The starting design is an antibody Fv modelled against an Ig-like domain-containing protein from Otophysi; the target sequence may cover just one domain. All structures and outcomes come from computational prediction and may not reflect real binding. Residues are numbered sequentially along each chain, not by an antibody scheme.

Target: MEIRWFKETDCVCLYKNRQMFKGRGYKGRVNLFTEELDRGNVSLQLQDFRQSDVGDYLCQVINTERTEQITIRVGYTQNME

Starting design: VH: QVQLVQSGAEVKKPGSSVKVSCKASGGTFSNLVVSWVRQAPGQGLEWMGWILGEFSIPNYAQKFQGRVIITADESSNTAYMELNSLKSEDTAVYYCAKHEKIDDYNPGGKRTTIILIWGQGTMVTVSS VL: DIVLTQTPLSLPVSLGDQASISCRSSQSVVDSQGDTKLHWYLQKPGQSPKLLIYKVSNRFSGVPDRFSGSGSGTDFTLKISRVEAEDLGVYFCSQDFNPFPITFGAGTKLELK

Predicted starting complex, target first:
Amino acid sequence: MEIRWFKETDCVCLYKNRQMFKGRGYKGRVNLFTEELDRGNVSLQLQDFRQSDVGDYLCQVINTERTEQITIRVGYTQNME
Amino acid sequence: QVQLVQSGAEVKKPGSSVKVSCKASGGTFSNLVVSWVRQAPGQGLEWMGWILGEFSIPNYAQKFQGRVIITADESSNTAYMELNSLKSEDTAVYYCAKHEKIDDYNPGGKRTTIILIWGQGTMVTVSS
Amino acid sequence: DIVLTQTPLSLPVSLGDQASISCRSSQSVVDSQGDTKLHWYLQKPGQSPKLLIYKVSNRFSGVPDRFSGSGSGTDFTLKISRVEAEDLGVYFCSQDFNPFPITFGAGTKLELK
Repeated sequence: MEIRWFKETDCVCLYKNRQMFKGRGYKGRVNLFTEELDRGNVSLQLQDFRQSDVGDYLCQVINTERTEQITIRVGYTQNME
Repeated sequence: QVQLVQSGAEVKKPGSSVKVSCKASGGTFSNLVVSWVRQAPGQGLEWMGWILGEFSIPNYAQKFQGRVIITADESSNTAYMELNSLKSEDTAVYYCAKHEKIDDYNPGGKRTTIILIWGQGTMVTVSS
Repeated sequence: DIVLTQTPLSLPVSLGDQASISCRSSQSVVDSQGDTKLHWYLQKPGQSPKLLIYKVSNRFSGVPDRFSGSGSGTDFTLKISRVEAEDLGVYFCSQDFNPFPITFGAGTKLELK
């Protein structure tokens, strides 16, 4: 199982071969729930939220048979509550 | 500032493969994001896929999934596109194109990343 | 995939004419921040494409002000107020909304009568 999180053309994080790689500018601010990945929980935690983090995020979930994609839209006012 | 220089024209037989190189020079790179776009003779532009340089992550247009392999070598600032199982309809000029961030003059720090810099193109002819 | 439909496919002009090129998208290309991800490229004869206008109406650096872009929803237009010889070539609209796959219109060839 490989999990990719993007914001536009930036890789936010990559989970591959049971290792997590955090993108430039996201180190120390992003995590996955790695113990829940096999249950389908691919949620991204993003700490120290900045205005530059507002926008569309794409998640790709890749396994031996399929690639699945989910787009998450993140707005500043809706996510600071 | 940045220039993309592609490998030379190729003539291939059906069923074979081609690998086109695209070397970036003449500038500073912060992150290499390269698309491959082809243009059949007298026709329009068709996006094939890209590679995101930080972790060498490729994404492909569905039409080319399974036939195209896009790679990059950061040490040489070179991207590659390999197209397998060639058919006559793959005869085209193949462009590499680098994405760049363009300032948008909006005060919110918003920057636009877009295809900006194109290579000179590589003609690939598939004929028996 | 988002389909971009350009009209006309061929636009014969005389130098000094006003020219207008249409691009229609099969769905909205407006992102969550309100940016419309619709762009225009010019491919002059024998050359690679070059960026002309990004996000509907923003002229790229060095692009003359006789080029203007407009549009809303799914309908977009590129206008050239006075065609010069250097403007001849094929114009493509493009979108990078999702941000992939990137798609292009079929192109509009601006050529002399």

CDR-H2 supplies much of the interface. Heavy-chain Phe55 lies against target Cys11, Leu14, Phe21, Lys22 and Gly23, and heavy-chain Ile57 against target Arg4, Phe6 and Cys11. Heavy-chain Glu54 hydrogen-bonds to the target Arg24 backbone, and heavy-chain Asn59 to target Gln60. Several heavy-chain side chains surround target Thr9, while heavy-chain Lys101 pairs with target Asp10. The light chain reaches target Val54 to Asp56 and Arg73 through CDR-L1, and target Glu8, Leu58 and Gln69 through CDR-L3.

## Round 1: CDR-H3

The heavy-chain p.Thr113Val variant shows essentially unchanged predicted binding. Valine resembles threonine in shape but lacks its hydroxyl, and it only grazes target Thr9, where threonine rested. The salt bridge from heavy-chain Lys101 to target Asp10 also disappears, without evident cost. The starting design remains the parent sequence.

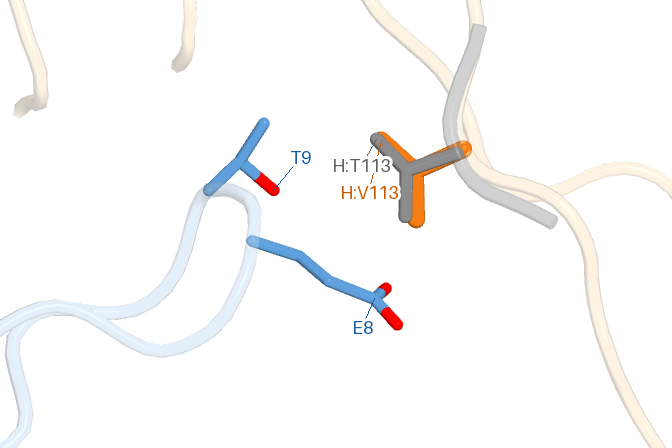
Heavy-chain p.Thr113Val near target Glu8 and Thr9, with the old side chain gray, the new one orange and target residues blue. In every panel, a dashed line is a polar contact in that particular model; the discussion ignores those that don't recur across predictions.

## Round 2: CDR-L3

Calculations indicate that light-chain p.Phe100Met + p.Pro101Ala favors complex formation. Phe100 touched target Leu58 and Gln69, whereas Met100 touches Leu58 and Phe6, so the flexible chain may suit this hydrophobic patch better. Position 101 makes no lasting contact either way, though removing proline could relax the loop. Heavy-chain Trp50 gains target Phe6, heavy-chain Leu52 shifts from Phe6 to Cys11, and heavy-chain Thr113 leaves target Thr9. Both mutations enter the parent sequence.

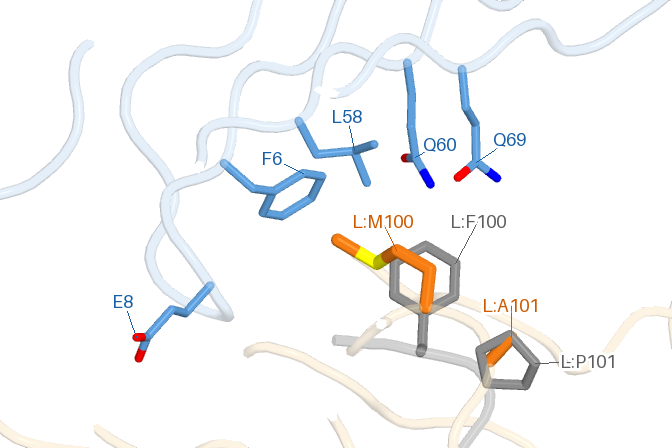
Light-chain p.Phe100Met + p.Pro101Ala with target Phe6, Leu58 and Gln69.

## Round 3: CDR-H3

Introduced into the binder, heavy-chain p.Lys101Asp + p.Gly108Ala lowers the predicted affinity. Asp101 cannot reproduce the lysine's salt bridge to target Asp10. Heavy-chain Arg111 takes over that pairing and Ala108 newly reaches target Gln51, but these do not compensate. Charge reversal or reduced loop flexibility could be responsible, and neither mutation is kept.

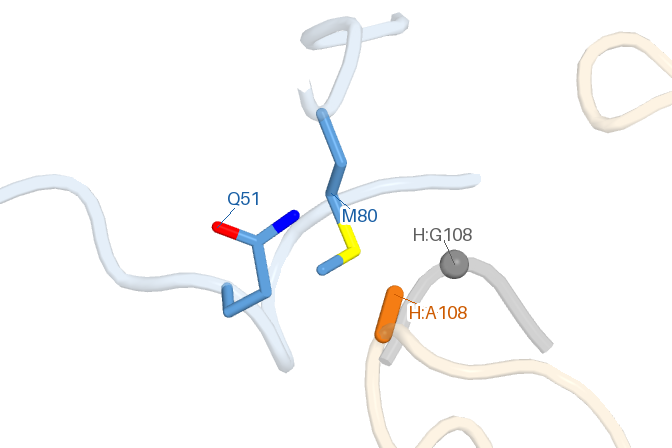
Heavy-chain p.Gly108Ala with target Gln51 and Met80.

## Round 4: CDR-H2 and CDR-L3

For heavy-chain p.Leu52Phe + light-chain p.Pro99Phe, the computed verdict is neutral. Phe52 adds target Asp10 to the leucine's Cys11 contact, and Phe99 adds target Thr9 to the proline's Glu8 contact. However, heavy-chain Ile57 trades target Phe6 for Leu14, and heavy-chain Pro58 loses its backbone hydrogen bond to target Arg4. The larger rings seem merely to redistribute packing, and the parent sequence stands.

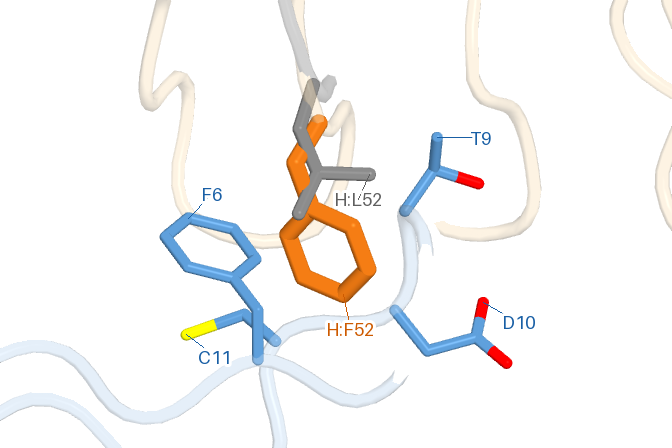
Heavy-chain p.Leu52Phe with target Phe6, Thr9, Asp10 and Cys11.

## Round 5: CDR-H2 and CDR-L1

Predicted engagement of the target by heavy-chain p.Asn59Tyr + light-chain p.Asp31Glu falls sharply. The complex cannot be modelled reliably, so the new contacts are unknown. Tyrosine may be too large to replace the hydrogen bond from Asn59 to target Gln60, while glutamate lengthens an acidic side chain near target Asp56. The pair is dropped.

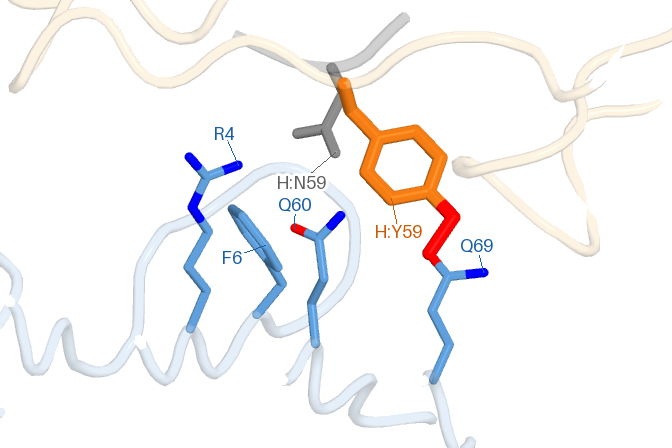
Heavy-chain p.Asn59Tyr with target Arg4, Phe6 and Gln60.

## Round 6: CDR-H3

The heavy-chain p.Lys101Asn + p.Gly108Phe variant shows reduced predicted binding and is discarded. Neutral Asn101 loses the salt bridge to target Asp10, while Phe108 reaches target Gln51, which glycine did not. The result echoes round 3, but both variants also replace Gly108, and round 1 lost the bridge harmlessly, so charge alone is not an established cause.

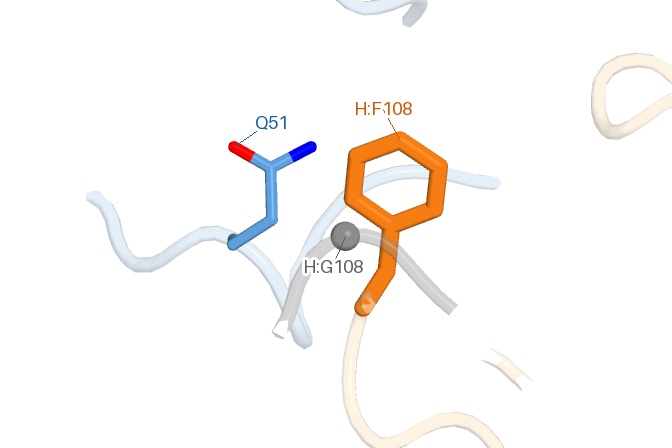
Heavy-chain p.Gly108Phe beside target Gln51.

## Round 7: CDR-H2 and CDR-L3

Calculations indicate that heavy-chain p.Glu54Ser + light-chain p.Met100Phe strongly disfavors complex formation. The short serine loses the glutamate's packing and backbone hydrogen bond at target Arg24, and neighboring heavy-chain Phe55 lets go of target Leu14 and Lys22. Phe100 keeps the methionine's partners, target Phe6 and Leu58. This suggests a loosened CDR-H2, although the reversion may contribute. Neither mutation is retained.

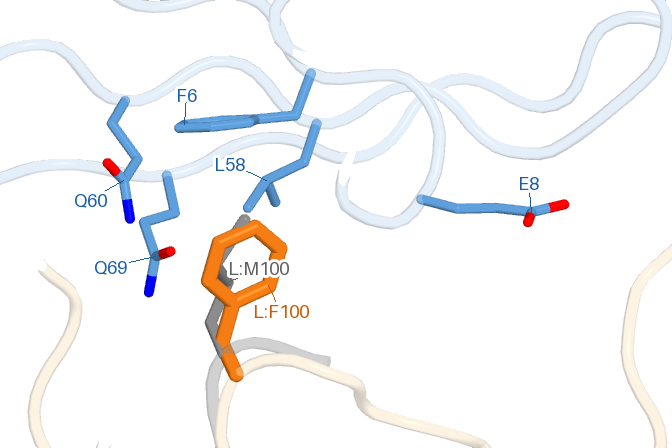
Light-chain p.Met100Phe with target Phe6 and Leu58.

## Round 8: CDR-H2

On its own, heavy-chain p.Asn59His compromises the predicted affinity and is not adopted. Histidine leans on target Phe6 instead of hydrogen-bonding to target Gln60. Heavy-chain Trp50, Phe55 and Pro58 lose their contacts with target Phe6, Lys22 and Arg4, respectively. Together with round 5, this suggests that a compact amide seats the loop better than a ring.

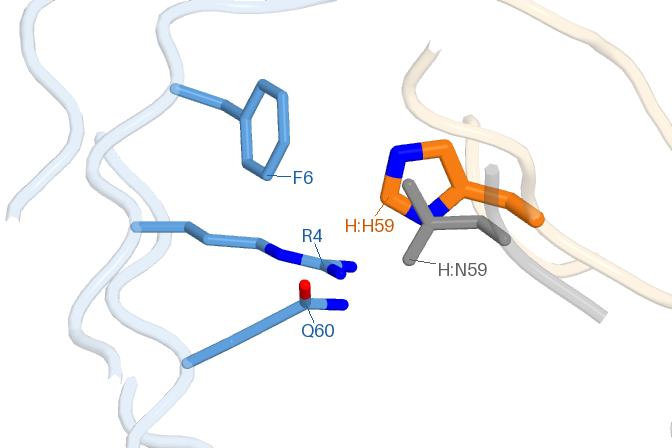
Heavy-chain p.Asn59His with target Arg4, Phe6 and Gln60.

## Round 9: CDR-H1 and CDR-L3

For heavy-chain p.Asn31Asp + light-chain p.Met100Gly, the computed verdict is a large loss, with no dependable binding geometry. Asn31 hydrogen-bonded to target Arg24, a partner that aspartate could in principle suit. Glycine removes the side chain covering target Phe6 and Leu58, making it the likelier, though unproven, cause. The parent sequence is unchanged.

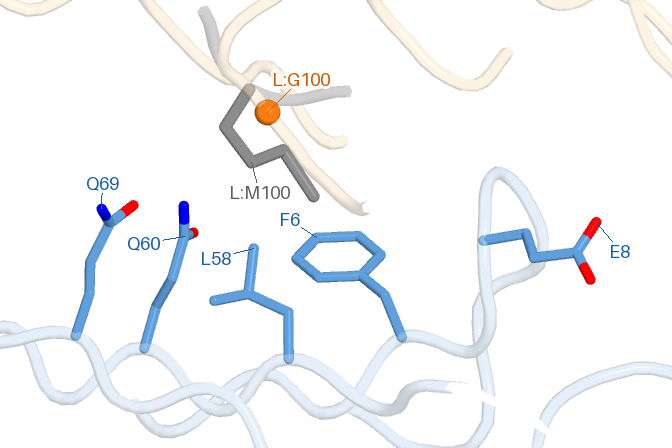
Light-chain p.Met100Gly with target Phe6 and Leu58.

## Round 10: CDR-H1

Engagement by the heavy-chain p.Ser30Asp variant is predicted to persist largely unchanged. Serine had no consistent partner, whereas Asp30 hydrogen-bonds to target Arg24 through its backbone. Such a bond needs no particular side chain, which may explain why the new charge adds little. The mutation is not carried forward.

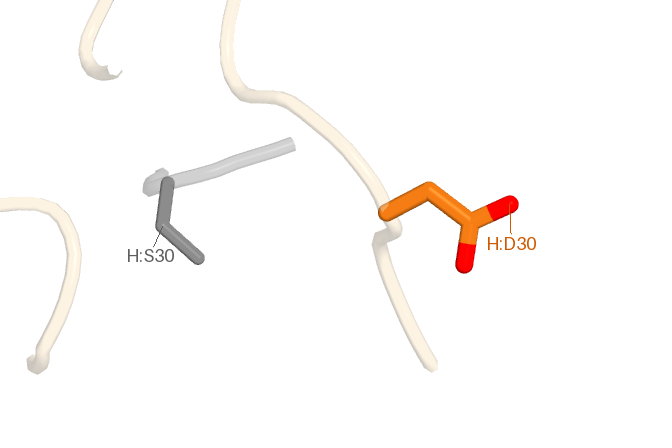
Heavy-chain p.Ser30Asp, with the old binder laid onto the new pose and no target residue close enough to draw.

## Round 11: CDR-L3

The light-chain p.Phe97Trp variant shows improved predicted binding. Phenylalanine only brushed target Asp56, whereas tryptophan lies against target Arg73 and hydrogen-bonds to it through the backbone. A broad indole ring suits arginine's long chain and flat charged group, plausibly explaining the gain. Light-chain Gln33 also gains a hydrogen bond to the target Tyr76 backbone. Trp97 joins the parent sequence.

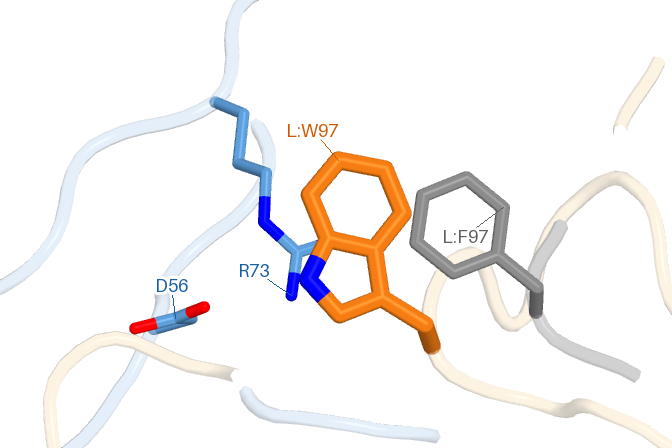
Light-chain p.Phe97Trp with target Asp56 and Arg73.

## Round 12: CDR-H2 and CDR-L3

Calculations indicate that heavy-chain p.Glu54Ser + light-chain p.Met100Pro greatly disfavors complex formation, and no credible arrangement emerges. In the parent sequence, Glu54 now forms a salt bridge with target Arg24 as well as its backbone hydrogen bond. Serine lacks the charge and reach for this, while rigid proline probably cannot span target Phe6 and Leu58 as methionine does. Both are rejected.

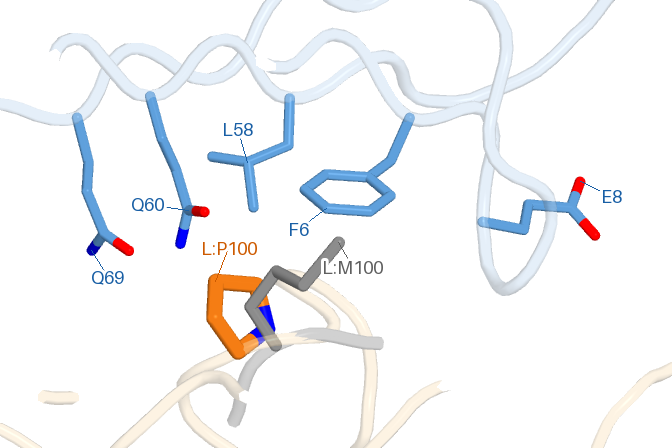
Light-chain p.Met100Pro with target Phe6 and Leu58.

## Round 13: CDR-H2 and CDR-L3

Introduced together, heavy-chain p.Phe55Tyr + light-chain p.Asn98Phe severely compromises the predicted affinity, leaving the binder's placement uncertain. Tyrosine may push a hydroxyl into the largely nonpolar site formed by target Cys11, Leu14, Phe21 and Lys22. Phe98 may instead crowd target Leu58 and Arg73, which asparagine scarcely touched. Neither mutation is kept.

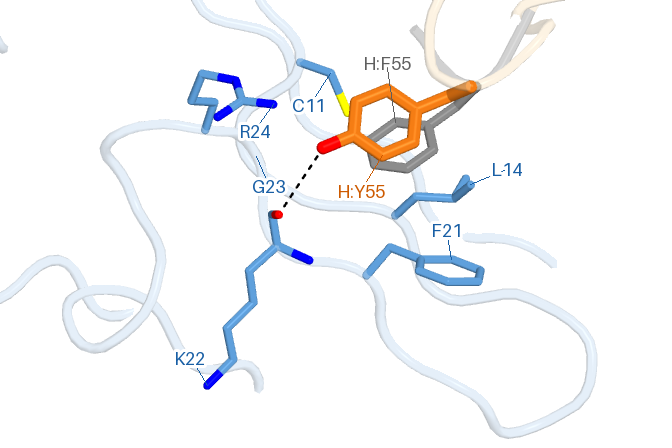
Heavy-chain p.Phe55Tyr with target Cys11, Leu14, Phe21 and Lys22.

## Round 14: CDR-H2 and CDR-L3

For heavy-chain p.Trp50Met + light-chain p.Asp96Asn, the computed verdict is a gain. Met50 keeps the tryptophan's contact with target Thr9 but gives up target Phe6. Heavy-chain Leu52 moves from target Cys11 back to Phe6, and heavy-chain Thr113 regains target Thr9, suggesting that the slimmer residue lets its neighbors settle. Position 96 has no stable target contact before or after, though removing its charge could help indirectly. Both mutations enter the parent sequence.

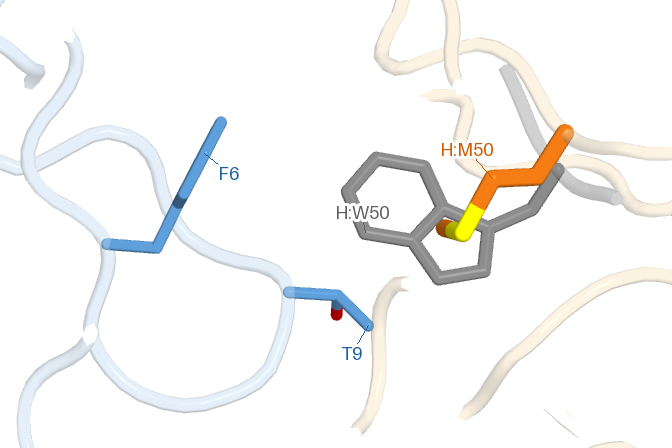
Heavy-chain p.Trp50Met with target Phe6 and Thr9.

## Round 15: CDR-H2 and CDR-L1

Predicted engagement by heavy-chain p.Glu54His + light-chain p.Gln33Tyr wanes. Tyr33 keeps the glutamine's packing on target Val54 and Gly55, adds Gly75, and hydrogen-bonds to the target backbone at Gly55 and Tyr76. His54, however, loses target Gly23 and the hydrogen bond to target Arg24, although heavy-chain Ser30 now bonds to that arginine. Losing the glutamate may outweigh these additions, and the pair is set aside.

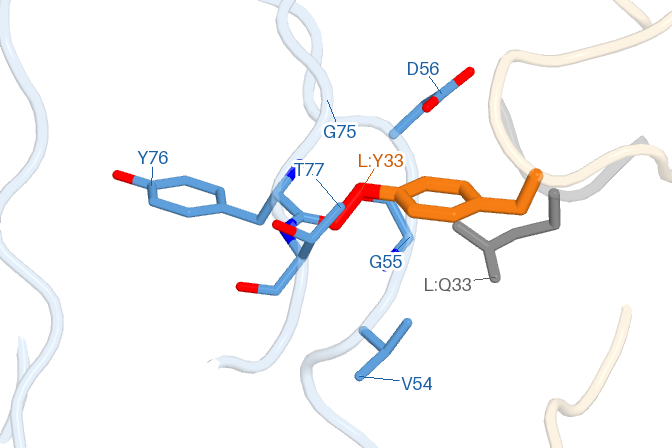
Light-chain p.Gln33Tyr with target Val54, Gly55, Gly75 and Tyr76.

## Round 16: CDR-H2 and CDR-L3

The heavy-chain p.Glu54Trp + light-chain p.Trp97Tyr variant shows weaker predicted binding and is not retained. Tyr97 preserves the tryptophan's contacts with target Arg73. Trp54 covers target Gly23 and Arg24 but lacks the glutamate's hydrogen bond, and heavy-chain Phe55 loses target Gly23. Bulk seems a poor substitute for the carboxylate, although the smaller ring at 97 may also matter.

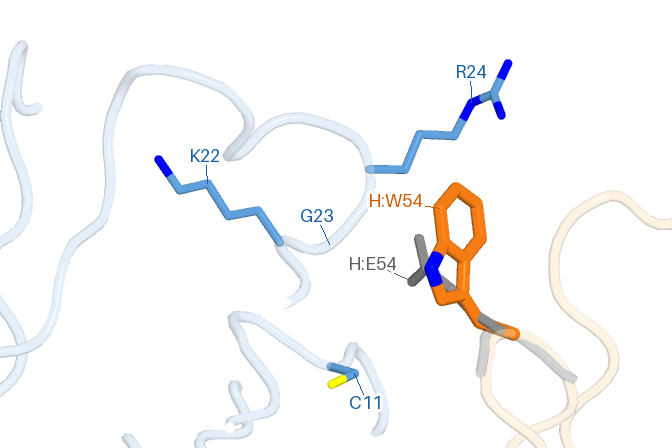
Heavy-chain p.Glu54Trp with target Gly23 and Arg24.

## Round 17: CDR-H2 and CDR-L1

Calculations indicate that heavy-chain p.Phe55Glu + light-chain p.Ser32Ile markedly disfavors complex formation. Glu55 retains only target Leu14 and Phe21, probably placing an unpaired charge on a hydrophobic surface. Ile32 keeps its backbone bond to target Asp56 and packs more widely, reaching target Gly55 and Thr77, but loses the serine's side-chain hydrogen bond to Asp56. Heavy-chain Asn31 also releases target Arg24. Both mutations are discarded.

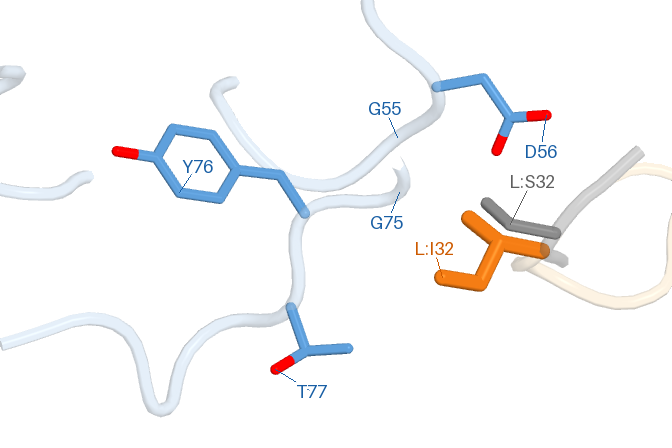
Light-chain p.Ser32Ile with target Gly55, Asp56, Gly75 and Thr77.

## Round 18: CDR-H3 and CDR-L1

With heavy-chain p.Lys110Ser + light-chain p.Asp31Gly, the predicted affinity is roughly conserved. Position 110 stays clear of the target. Gly31 removes a negative charge near target Asp56, but light-chain Asp35 approaches instead. Light-chain Lys37 also loses its salt bridge to target Glu8, and light-chain Gln33 leaves target Gly55, so any relief may be offset. The parent sequence stands.

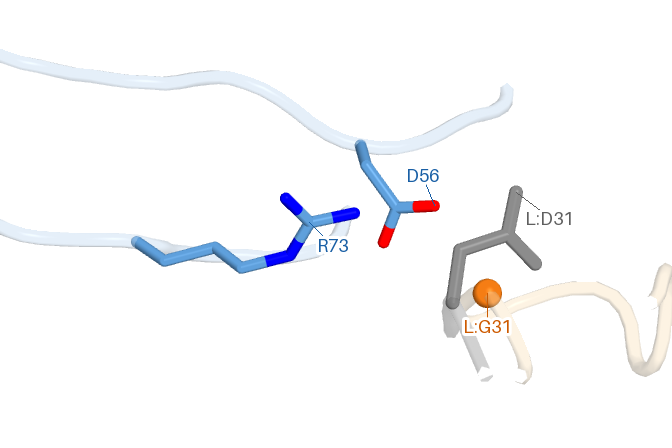
Light-chain p.Asp31Gly with target Asp56 and Arg73.

## Final design and target preferences

The best design comes from round 14 and combines heavy-chain p.Trp50Met with light-chain p.Asp96Asn + p.Phe97Trp + p.Phe100Met + p.Pro101Ala. It is predicted to bind far better than the starting design, with moderate confidence in the modelled interface.

Final design: VH: QVQLVQSGAEVKKPGSSVKVSCKASGGTFSNLVVSWVRQAPGQGLEWMGMILGEFSIPNYAQKFQGRVIITADESSNTAYMELNSLKSEDTAVYYCAKHEKIDDYNPGGKRTTIILIWGQGTMVTVSS VL: DIVLTQTPLSLPVSLGDQASISCRSSQSVVDSQGDTKLHWYLQKPGQSPKLLIYKVSNRFSGVPDRFSGSGSGTDFTLKISRVEAEDLGVYFCSQNWNPMAITFGAGTKLELK

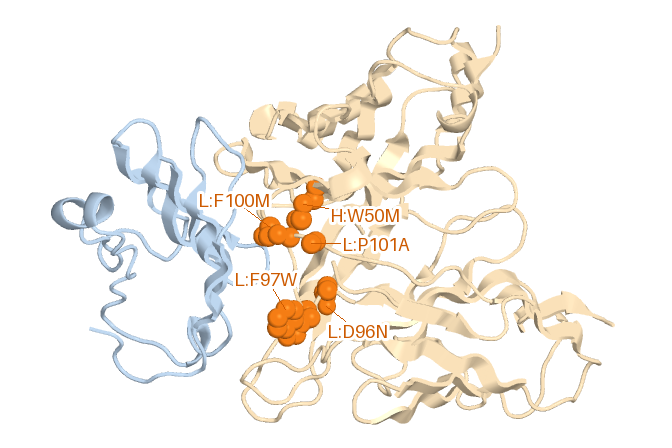
The final complex, with the target pale blue, the binder pale orange and the side chains that differ from the start as orange spheres.

The predictions favor keeping the CDR-H2 anchors: heavy-chain Phe55 on the hydrophobic surface around target Leu14 and Phe21, acidic Glu54 at target Arg24, and compact Asn59 at target Gln60. Around target Phe6, Thr9 and Leu58, they favor flexible nonpolar side chains, namely heavy-chain Met50 and light-chain Met100, alongside light-chain Asn96 and Ala101. Target Arg73 suits a large aromatic at light-chain 97, the only gain traced to a single mutation. The preferred design also retains heavy-chain Lys101 opposite target Asp10, heavy-chain Gly108, and light-chain Ser32 at target Asp56.

The predictions argue against a ring at heavy-chain 59. On the weaker evidence of paired mutations, they also discourage replacing heavy-chain Glu54, adding polarity at heavy-chain 55, and placing glycine or proline at light-chain 100. Extra peripheral contacts are not expected to pay when they come at the cost of these anchors.